The target is the bacterial ethanolamine utilization protein EutN.

Target sequence: MRLARVVGQVVSTAKVPELSGTTILVVEDIAPESDGESGRYAAVDLVGAGQDEVVLVVSGSAARVDQATTGVPVDQAIVAIADTIVTHGEVTYSK

Starting minibinder sequence: SPSAWLVHLRAIPLGPGKEAEVVHVILTIRRRPGFDHPPTAEEEAELDLMIARKMARVDREYPKVKRNRATWLLN

Backbone model:
């Protein structure tokens, strides 16, 4: 599971029926410590996340648990919007 | 064998029960005692499944919810 920020939306003209009505957002990992490389990737938006919101992203078969993504060829899914993050009893993020 | 993770979800609807359009979620994730090494890829995949299943249950319980909000408690 990864924390990410919404940085954009995929606008697609694709005709794949399984993706019809599906919103795909571009997200960026909050801690992309892979030698300073940007951690941007596409994820299916299950929650109606907006620009600049912090989100929880799940991968692989976890991304296909929701009824809306069963049988859809997605590898990343946004499952929640983070309002507050508490680490070791301390608030480390708040909207 | 038991999972490497203890995952607890508390859902707090803002509104009239199942008709709530917003639910605040408190998601607590802890490493189970005795799992001192960094998580393996299999353990991380298991955590993702546990989280995804709990969030899917919130969506079914509160079918009018348009946004799920989470407060994370990491210990």
């Amino acid at each position: 599971m990864r924390l990410a920020r919404v940085v954009g939306q995929v606008v697609s003209t694709a005709k794949v029926p399984e993706l019809s009505g599906t919103t795909i957002l571009v997200v960026e990992d909050i801690a992309p410590e892979s030698d300073g490389e940007s951690g941007r990737y596409a994820a299916v938006d299950l929650v109606g996340a907006g620009q600049d919101e912090v989100v929880l992203v799940v991968s692989g078969s976890a991304a296909r648990v929701d009824q809306a993504t069963t049988g859809v060829p997605v590898d990343q899914a946004i499952v929640a919007i983070a309002d507050t993050i508490v680490t070791h009893g301390e608030v480390t993020y708040s909207k | 064998s038991p999972s490497a993770w203890l995952v607890h979800l508390r859902a707090i609807p803002l509104g009239p029960g199942k008709e709530a359009e917003v639910v605040h979620v408190i998601l607590t994730i802890r490493r189970r005692p005795g799992f001192d090494h960094p998580p393996t890829a299999e353990e991380e995949a298991e955590l993702d499944l546990m989280i995804a299943r709990k969030m899917a249950r919130v969506d079914r319980e509160y079918p009018k919810v348009k946004r799920n909000r989470a407060t994370w408690l990491l210990n």

Every structure and binding outcome here comes from computational prediction, not from measurement.

Trial 1. Is D48W, in the binder's helix, bad news for binding?

Result: Yes, predicted binding suffers badly. In the starting design, D48 hydrogen-bonds to the backbone of target M1 and S59 and rests against M1 and V58. With tryptophan, the binder has no reliably predicted position on the target, perhaps because a bulky ring cannot stand in for a small hydrogen-bond acceptor. The starting design remains the current lead.

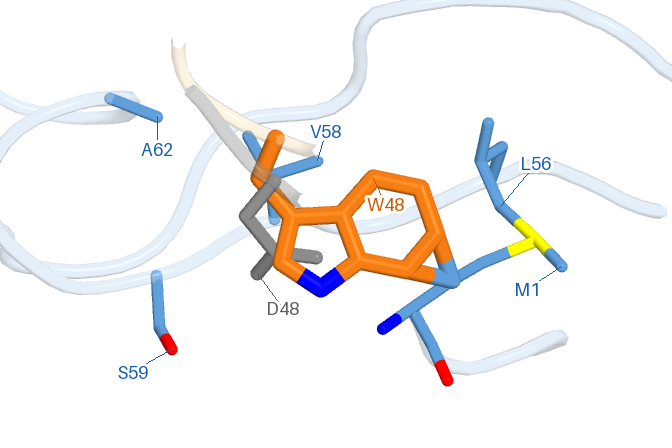
D48W near target M1, V58 and S59, with the old side chain gray, the new one orange and target residues blue. These views use one predicted model apiece and draw its polar contacts as dashes; some don't hold up in repeat predictions, and the text doesn't count them.

Trial 2. Does D48T affect how the binder binds the target?

Result: It seems to: predicted binding weakens sharply. Threonine is small and polar, yet no dependable complex emerges. Its shorter, uncharged side chain probably cannot reproduce aspartate's hydrogen bonds to target M1 and S59.

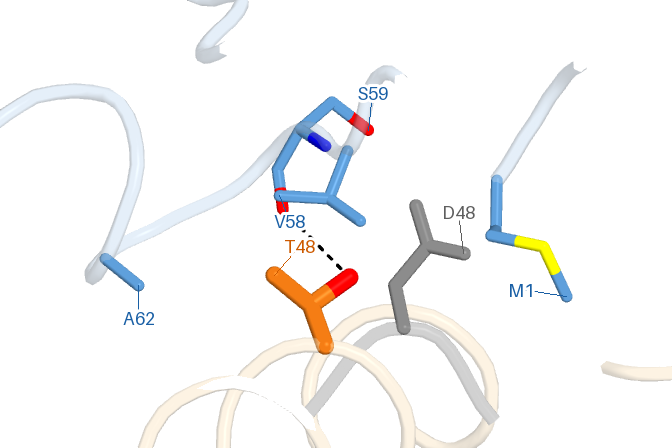
D48T with target M1, V58, S59 and A62.

Trial 3. Is the interaction likely to be reinforced by D48M?

Result: No, it is predicted to be severely undermined. The binder's placement again becomes uncertain. Methionine is flexible and might suit the nonpolar target V58, but it offers the target backbone no good replacement for a carboxylate.

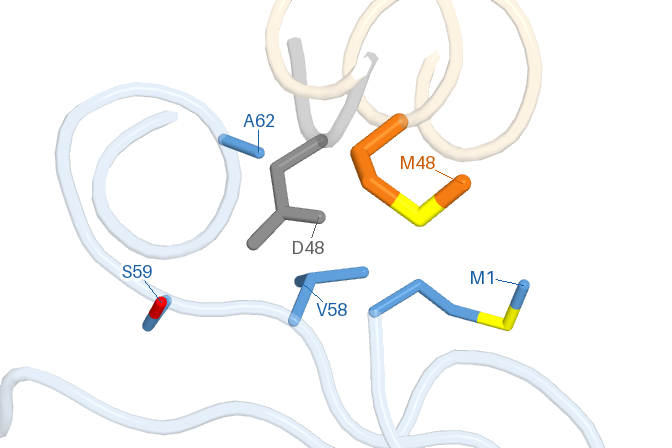
D48M beside target M1, V58, S59 and A62.

Trial 4. Does M55R, further along the binder's helix, spell trouble for binding?

Result: Yes, modelled binding falls steeply. Binder M55 makes a hydrophobic contact with target V79, while the arginine variant yields no trustworthy arrangement. A plausible cause is the cost of burying a charge against a nonpolar surface.

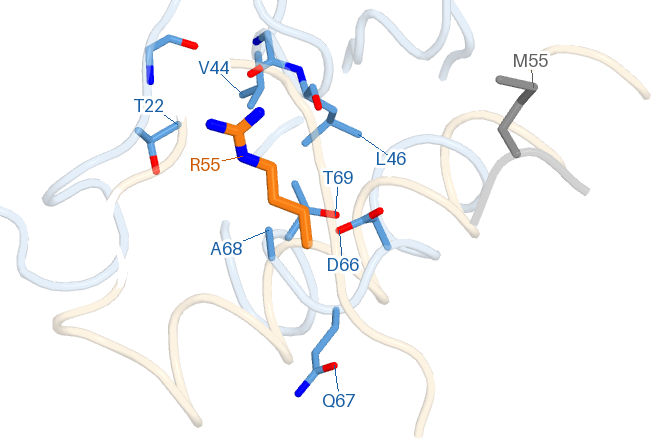
M55R laid onto the starting design's pose, near target residues including D45, L46 and D66.

Trial 5. Can you tell whether D48Y affects binding?

Result: It seems to: computed binding is far weaker. The docking is too uncertain to assign contacts. Tyrosine has a hydroxyl, but at the tip of a large ring it is presumably misplaced for the backbone of target M1 and S59. The starting design is still the current lead.

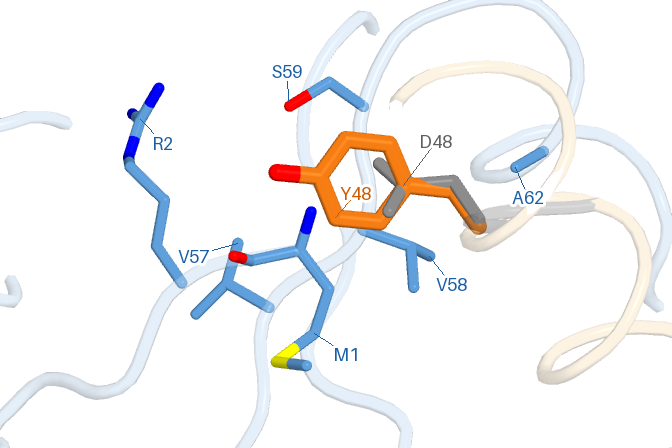
D48Y laid onto the starting design's pose, near target M1, R2, V58 and S59.

Trial 6. Is D59K, also in the binder's helix, likely to strengthen the interaction?

Result: Yes, it is predicted to be greatly reinforced. Binder D59 holds a negative charge close to another on target D66. Lysine instead lies against D66, forms a salt bridge with it and hydrogen-bonds to the backbone of target L46. Turning repulsion into attraction probably explains much of the gain, which comes even though binder L49 loses touch with target S61. This variant becomes the current lead.

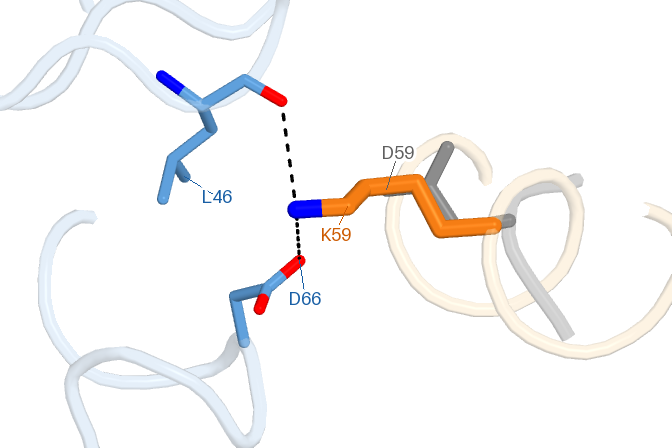
D59K with target L46 and D66.

Trial 7. Is L73I, in the binder's third strand, bad news for binding?

Result: No, it's neutral news: predicted binding is about level with the current lead. Leucine sits against target V86, whereas isoleucine only grazes it, and binder W72 gains a contact with target M1. The V86 contact may matter little, or the changes may offset each other. The substitution is not kept.

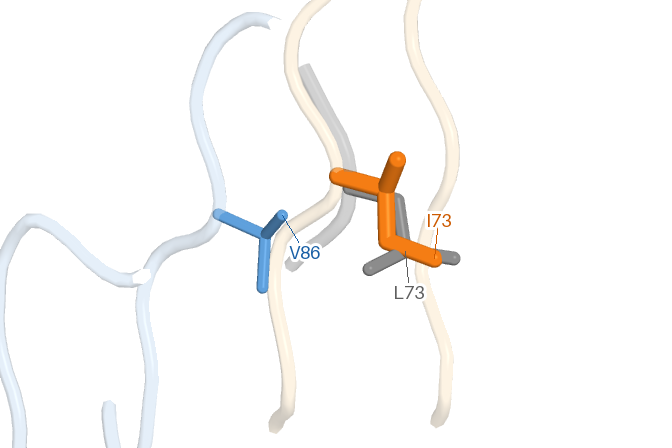
L73I beside target V86.

Trial 8. With K59 now in the binder, does D48M affect binding?

Result: It seems to: predicted binding weakens greatly. Methionine still touches target V58, but the contact with M1 and the hydrogen bonds to M1 and S59 are gone. Nonpolar contact apparently cannot replace them, even in this improved design, so D48 stays.

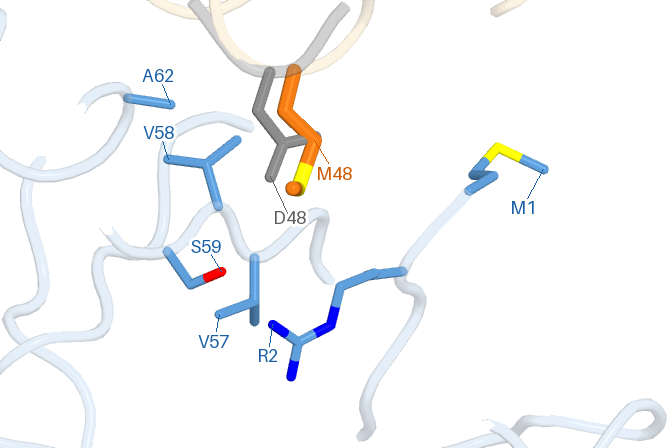
D48M among target residues including M1, V58 and S59.

Trial 9. Is the interaction likely to be reinforced by T71Q, in the binder's third strand?

Result: No, the prediction leaves it much as it is. Threonine and the longer glutamine both lean on target T84, and neither adds another partner. Either polar side chain seems to serve, and the current lead keeps T71.

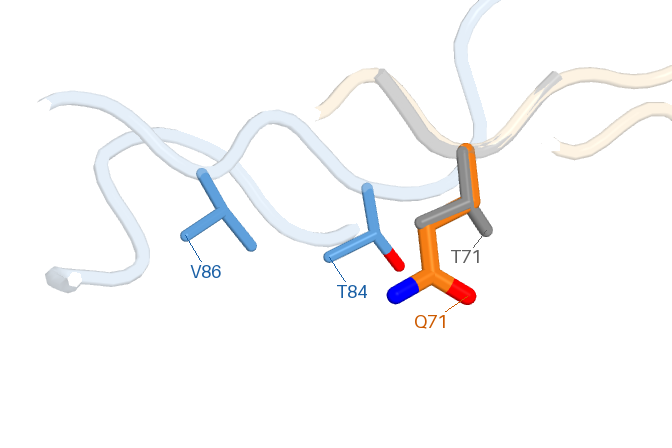
T71Q with target T84 and V86.

Trial 10. Does L73M hurt binding?

Result: No, modelled binding hardly moves. Methionine only brushes target V86, where leucine makes fuller contact. Together with L73I, this suggests that snug packing here contributes little. L73 is retained.

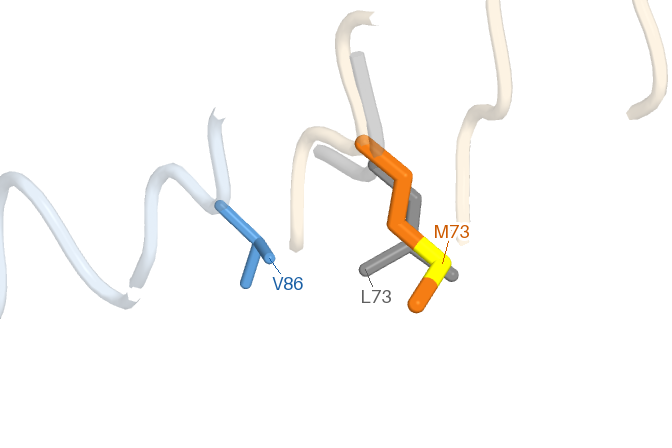
L73M next to target V86.

Trial 11. Does M55F change how well the binder holds the target?

Result: It doesn't appear to: predicted binding is about the same. Phenylalanine keeps the contact with target V79 and also reaches A80, while binder W72 picks up target M1. The added contacts bring no clear benefit, so M55 stays. Set beside M55R, tried on the starting design, this suggests that nonpolar character matters more here than exact shape.

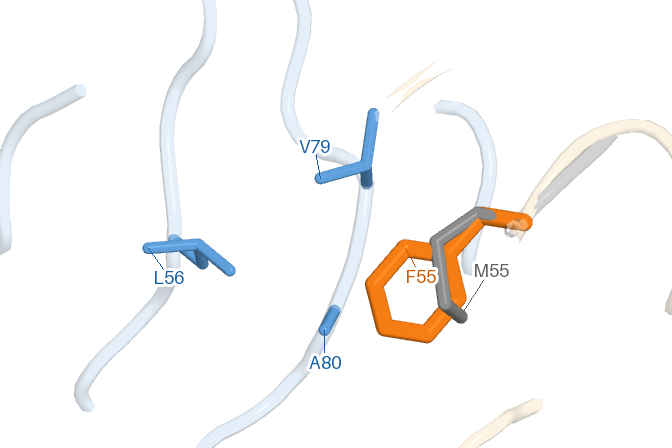
M55F with target L56, V79 and A80.

Trial 12. Is N75Q, at the binder's C-terminus, likely to reinforce the interaction?

Result: No, it is expected to stay much the same. Asparagine and glutamine each make only glancing contact with target H88. Lengthening an amide side chain at this fringe seems to offer nothing new, and the substitution is set aside.

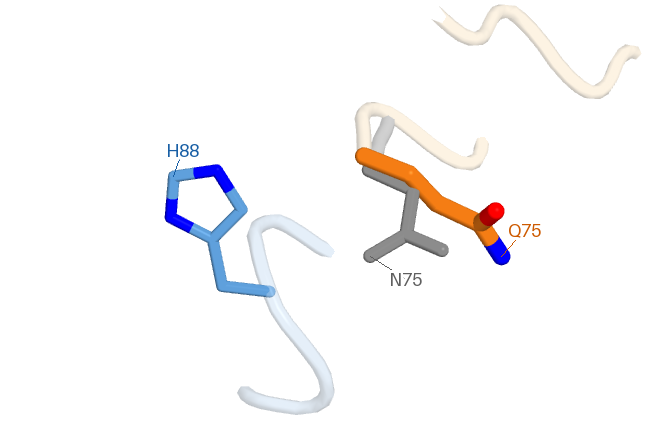
N75Q beside target H88.

Trial 13. Is D48K bad news for binding?

Result: Yes, predicted binding suffers heavily, and no convincing complex is found. Aspartate can accept hydrogen bonds from the backbone of target M1 and S59, whereas lysine is a longer, positively charged donor. Every replacement tried here removes the carboxylate, which is the simplest explanation for their shared outcome. The current lead is unchanged.

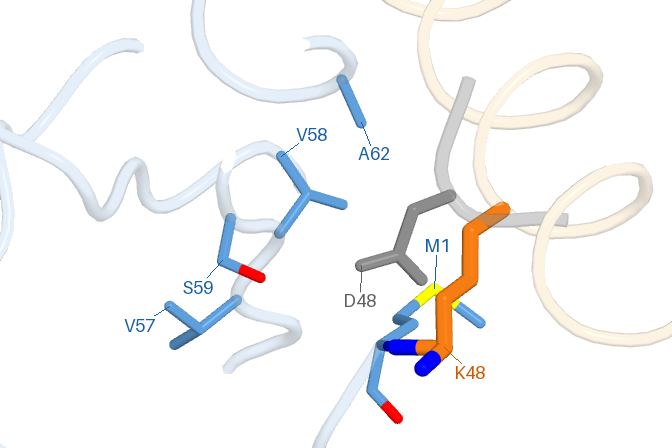
D48K near target M1, V58 and S59.

Trial 14. Can you tell whether N68I, in the binder's third strand, affects binding?

Result: It seems to: predicted binding improves. In the current lead, N68 touches target V47 and hydrogen-bonds to the backbone of target V79. Isoleucine gives up that bond, stays against V47 and makes backbone-to-backbone hydrogen bonds with target V47 and I81. Binder K66 also gains a backbone bond with target G48, and binder W72 meets target M1.

Isoleucine is hydrophobic and favors strand geometry, so it may both suit V47 and settle this stretch of backbone against the target. N68I joins D59K in the current lead.

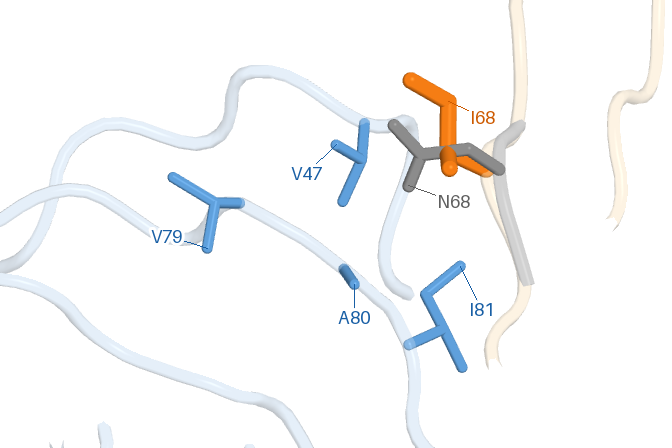
N68I with target V47, V79, A80 and I81.

Trial 15. With I68 in the binder, is L73I likely to reinforce the interaction?

Result: No, the computed interaction is essentially as before. This time isoleucine lies against target V86 just as leucine does, consistent with an even trade between similar hydrophobic side chains. The current lead keeps L73.

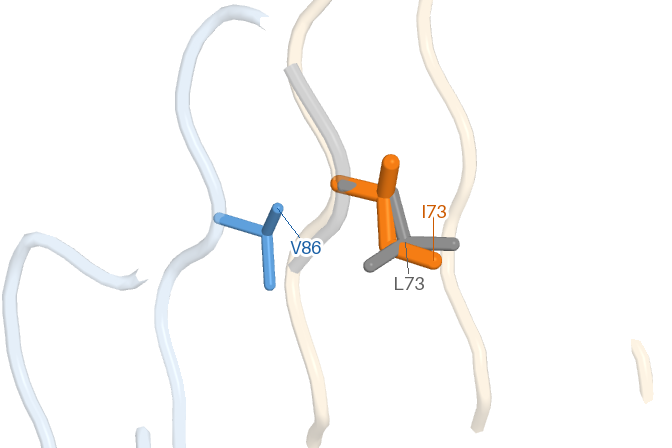
L73I alongside target V86.

Trial 16. Does H8R, in the binder's first strand, spell trouble for binding?

Result: No, the prediction is neutral. Neither histidine nor arginine makes a consistent contact with the target, so the added positive charge presumably has no partner there. The substitution is not carried forward.

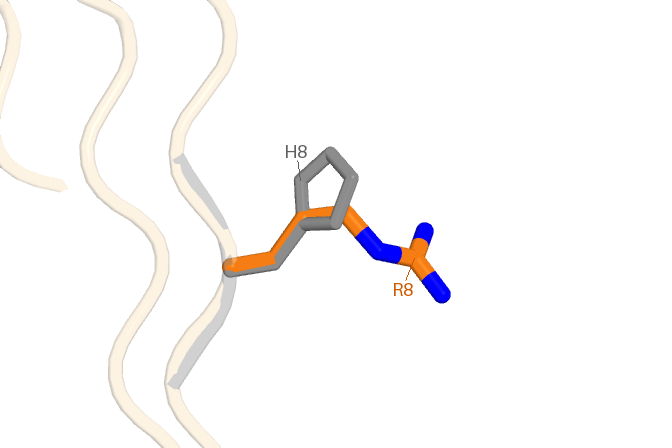
H8R, with no target residue close enough to be drawn.

Trial 17. Does R69W, in the binder's third strand, affect how it binds the target?

Result: It doesn't appear to change the predicted strength. Arginine touches target D83 and forms a salt bridge with it. Tryptophan loses the bridge but spreads across target I81, A82, D83 and K95, and binder R67 is no longer close to the like charge of K95. These gains and losses may roughly cancel, and R69 stays.

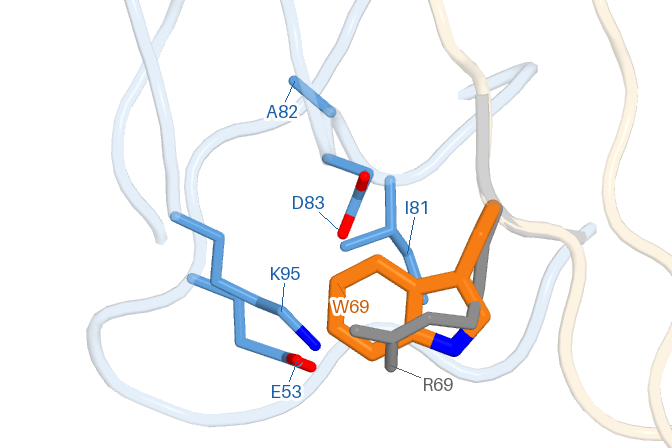
R69W with target E53, I81, A82, D83 and K95.

Trial 18. Is the interaction likely to be reinforced by H8E?

Result: No, it is predicted to remain about the same. Glutamate, like histidine, has no lasting contact with the target. Tolerance of either charge fits a position outside the interface, and H8 is retained.

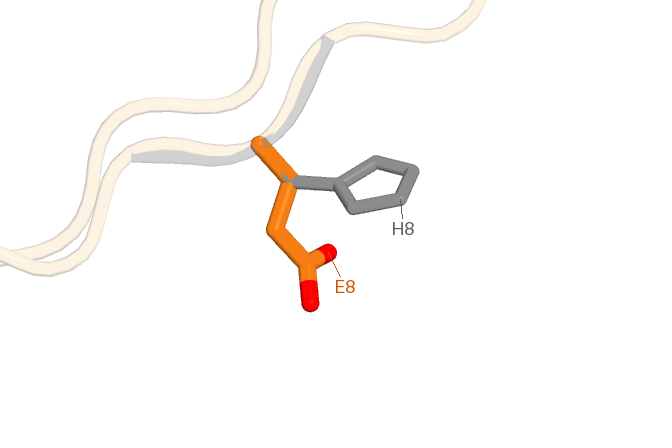
H8E, with no target residue near enough to show.

The best design overall carries D59K/N68I. It is predicted to bind far better than the starting design, and its interface is modelled with confidence.

Final sequence: SPSAWLVHLRAIPLGPGKEAEVVHVILTIRRRPGFDHPPTAEEEAELDLMIARKMARVKREYPKVKRIRATWLLN

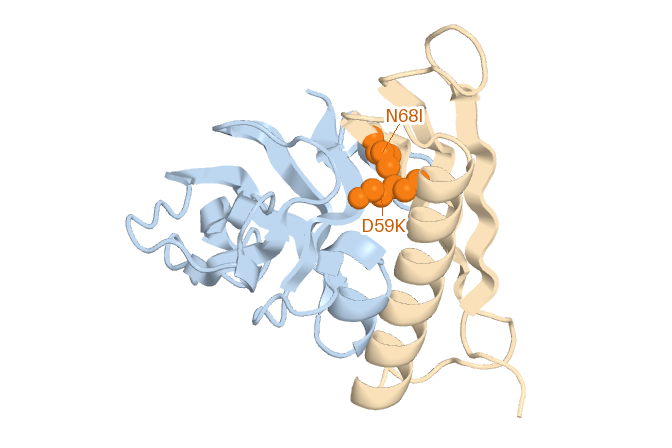
The whole final complex, with the target pale blue, the binder pale orange and the side chains of D59K/N68I as orange spheres.

The predictions favor a binder that meets EutN with both a helix and a strand. On the helix, they favor aspartate at 48 to bond with the backbone of target M1 and S59, a nonpolar methionine or phenylalanine at 55 against target V79, and lysine at 59 opposite target D66. Binder L49, I51 and A52 add nonpolar contacts, though they are not varied.

Along the strand, binder positions 68, 70, 72 and 74 pair their backbone with the target's, and isoleucine is preferred to asparagine at 68, beside target V47. Binder W72 nestles against target M1, L3, L56 and I85, and binder R67 forms a salt bridge with target E53, but neither is tested by substitution. Binder positions 8, 69, 71, 73 and 75 accept the alternatives tried with little predicted effect.

The predictions argue against replacing the binder's D48, putting a charged side chain such as arginine at 55, or leaving a negative charge at 59 facing target D66.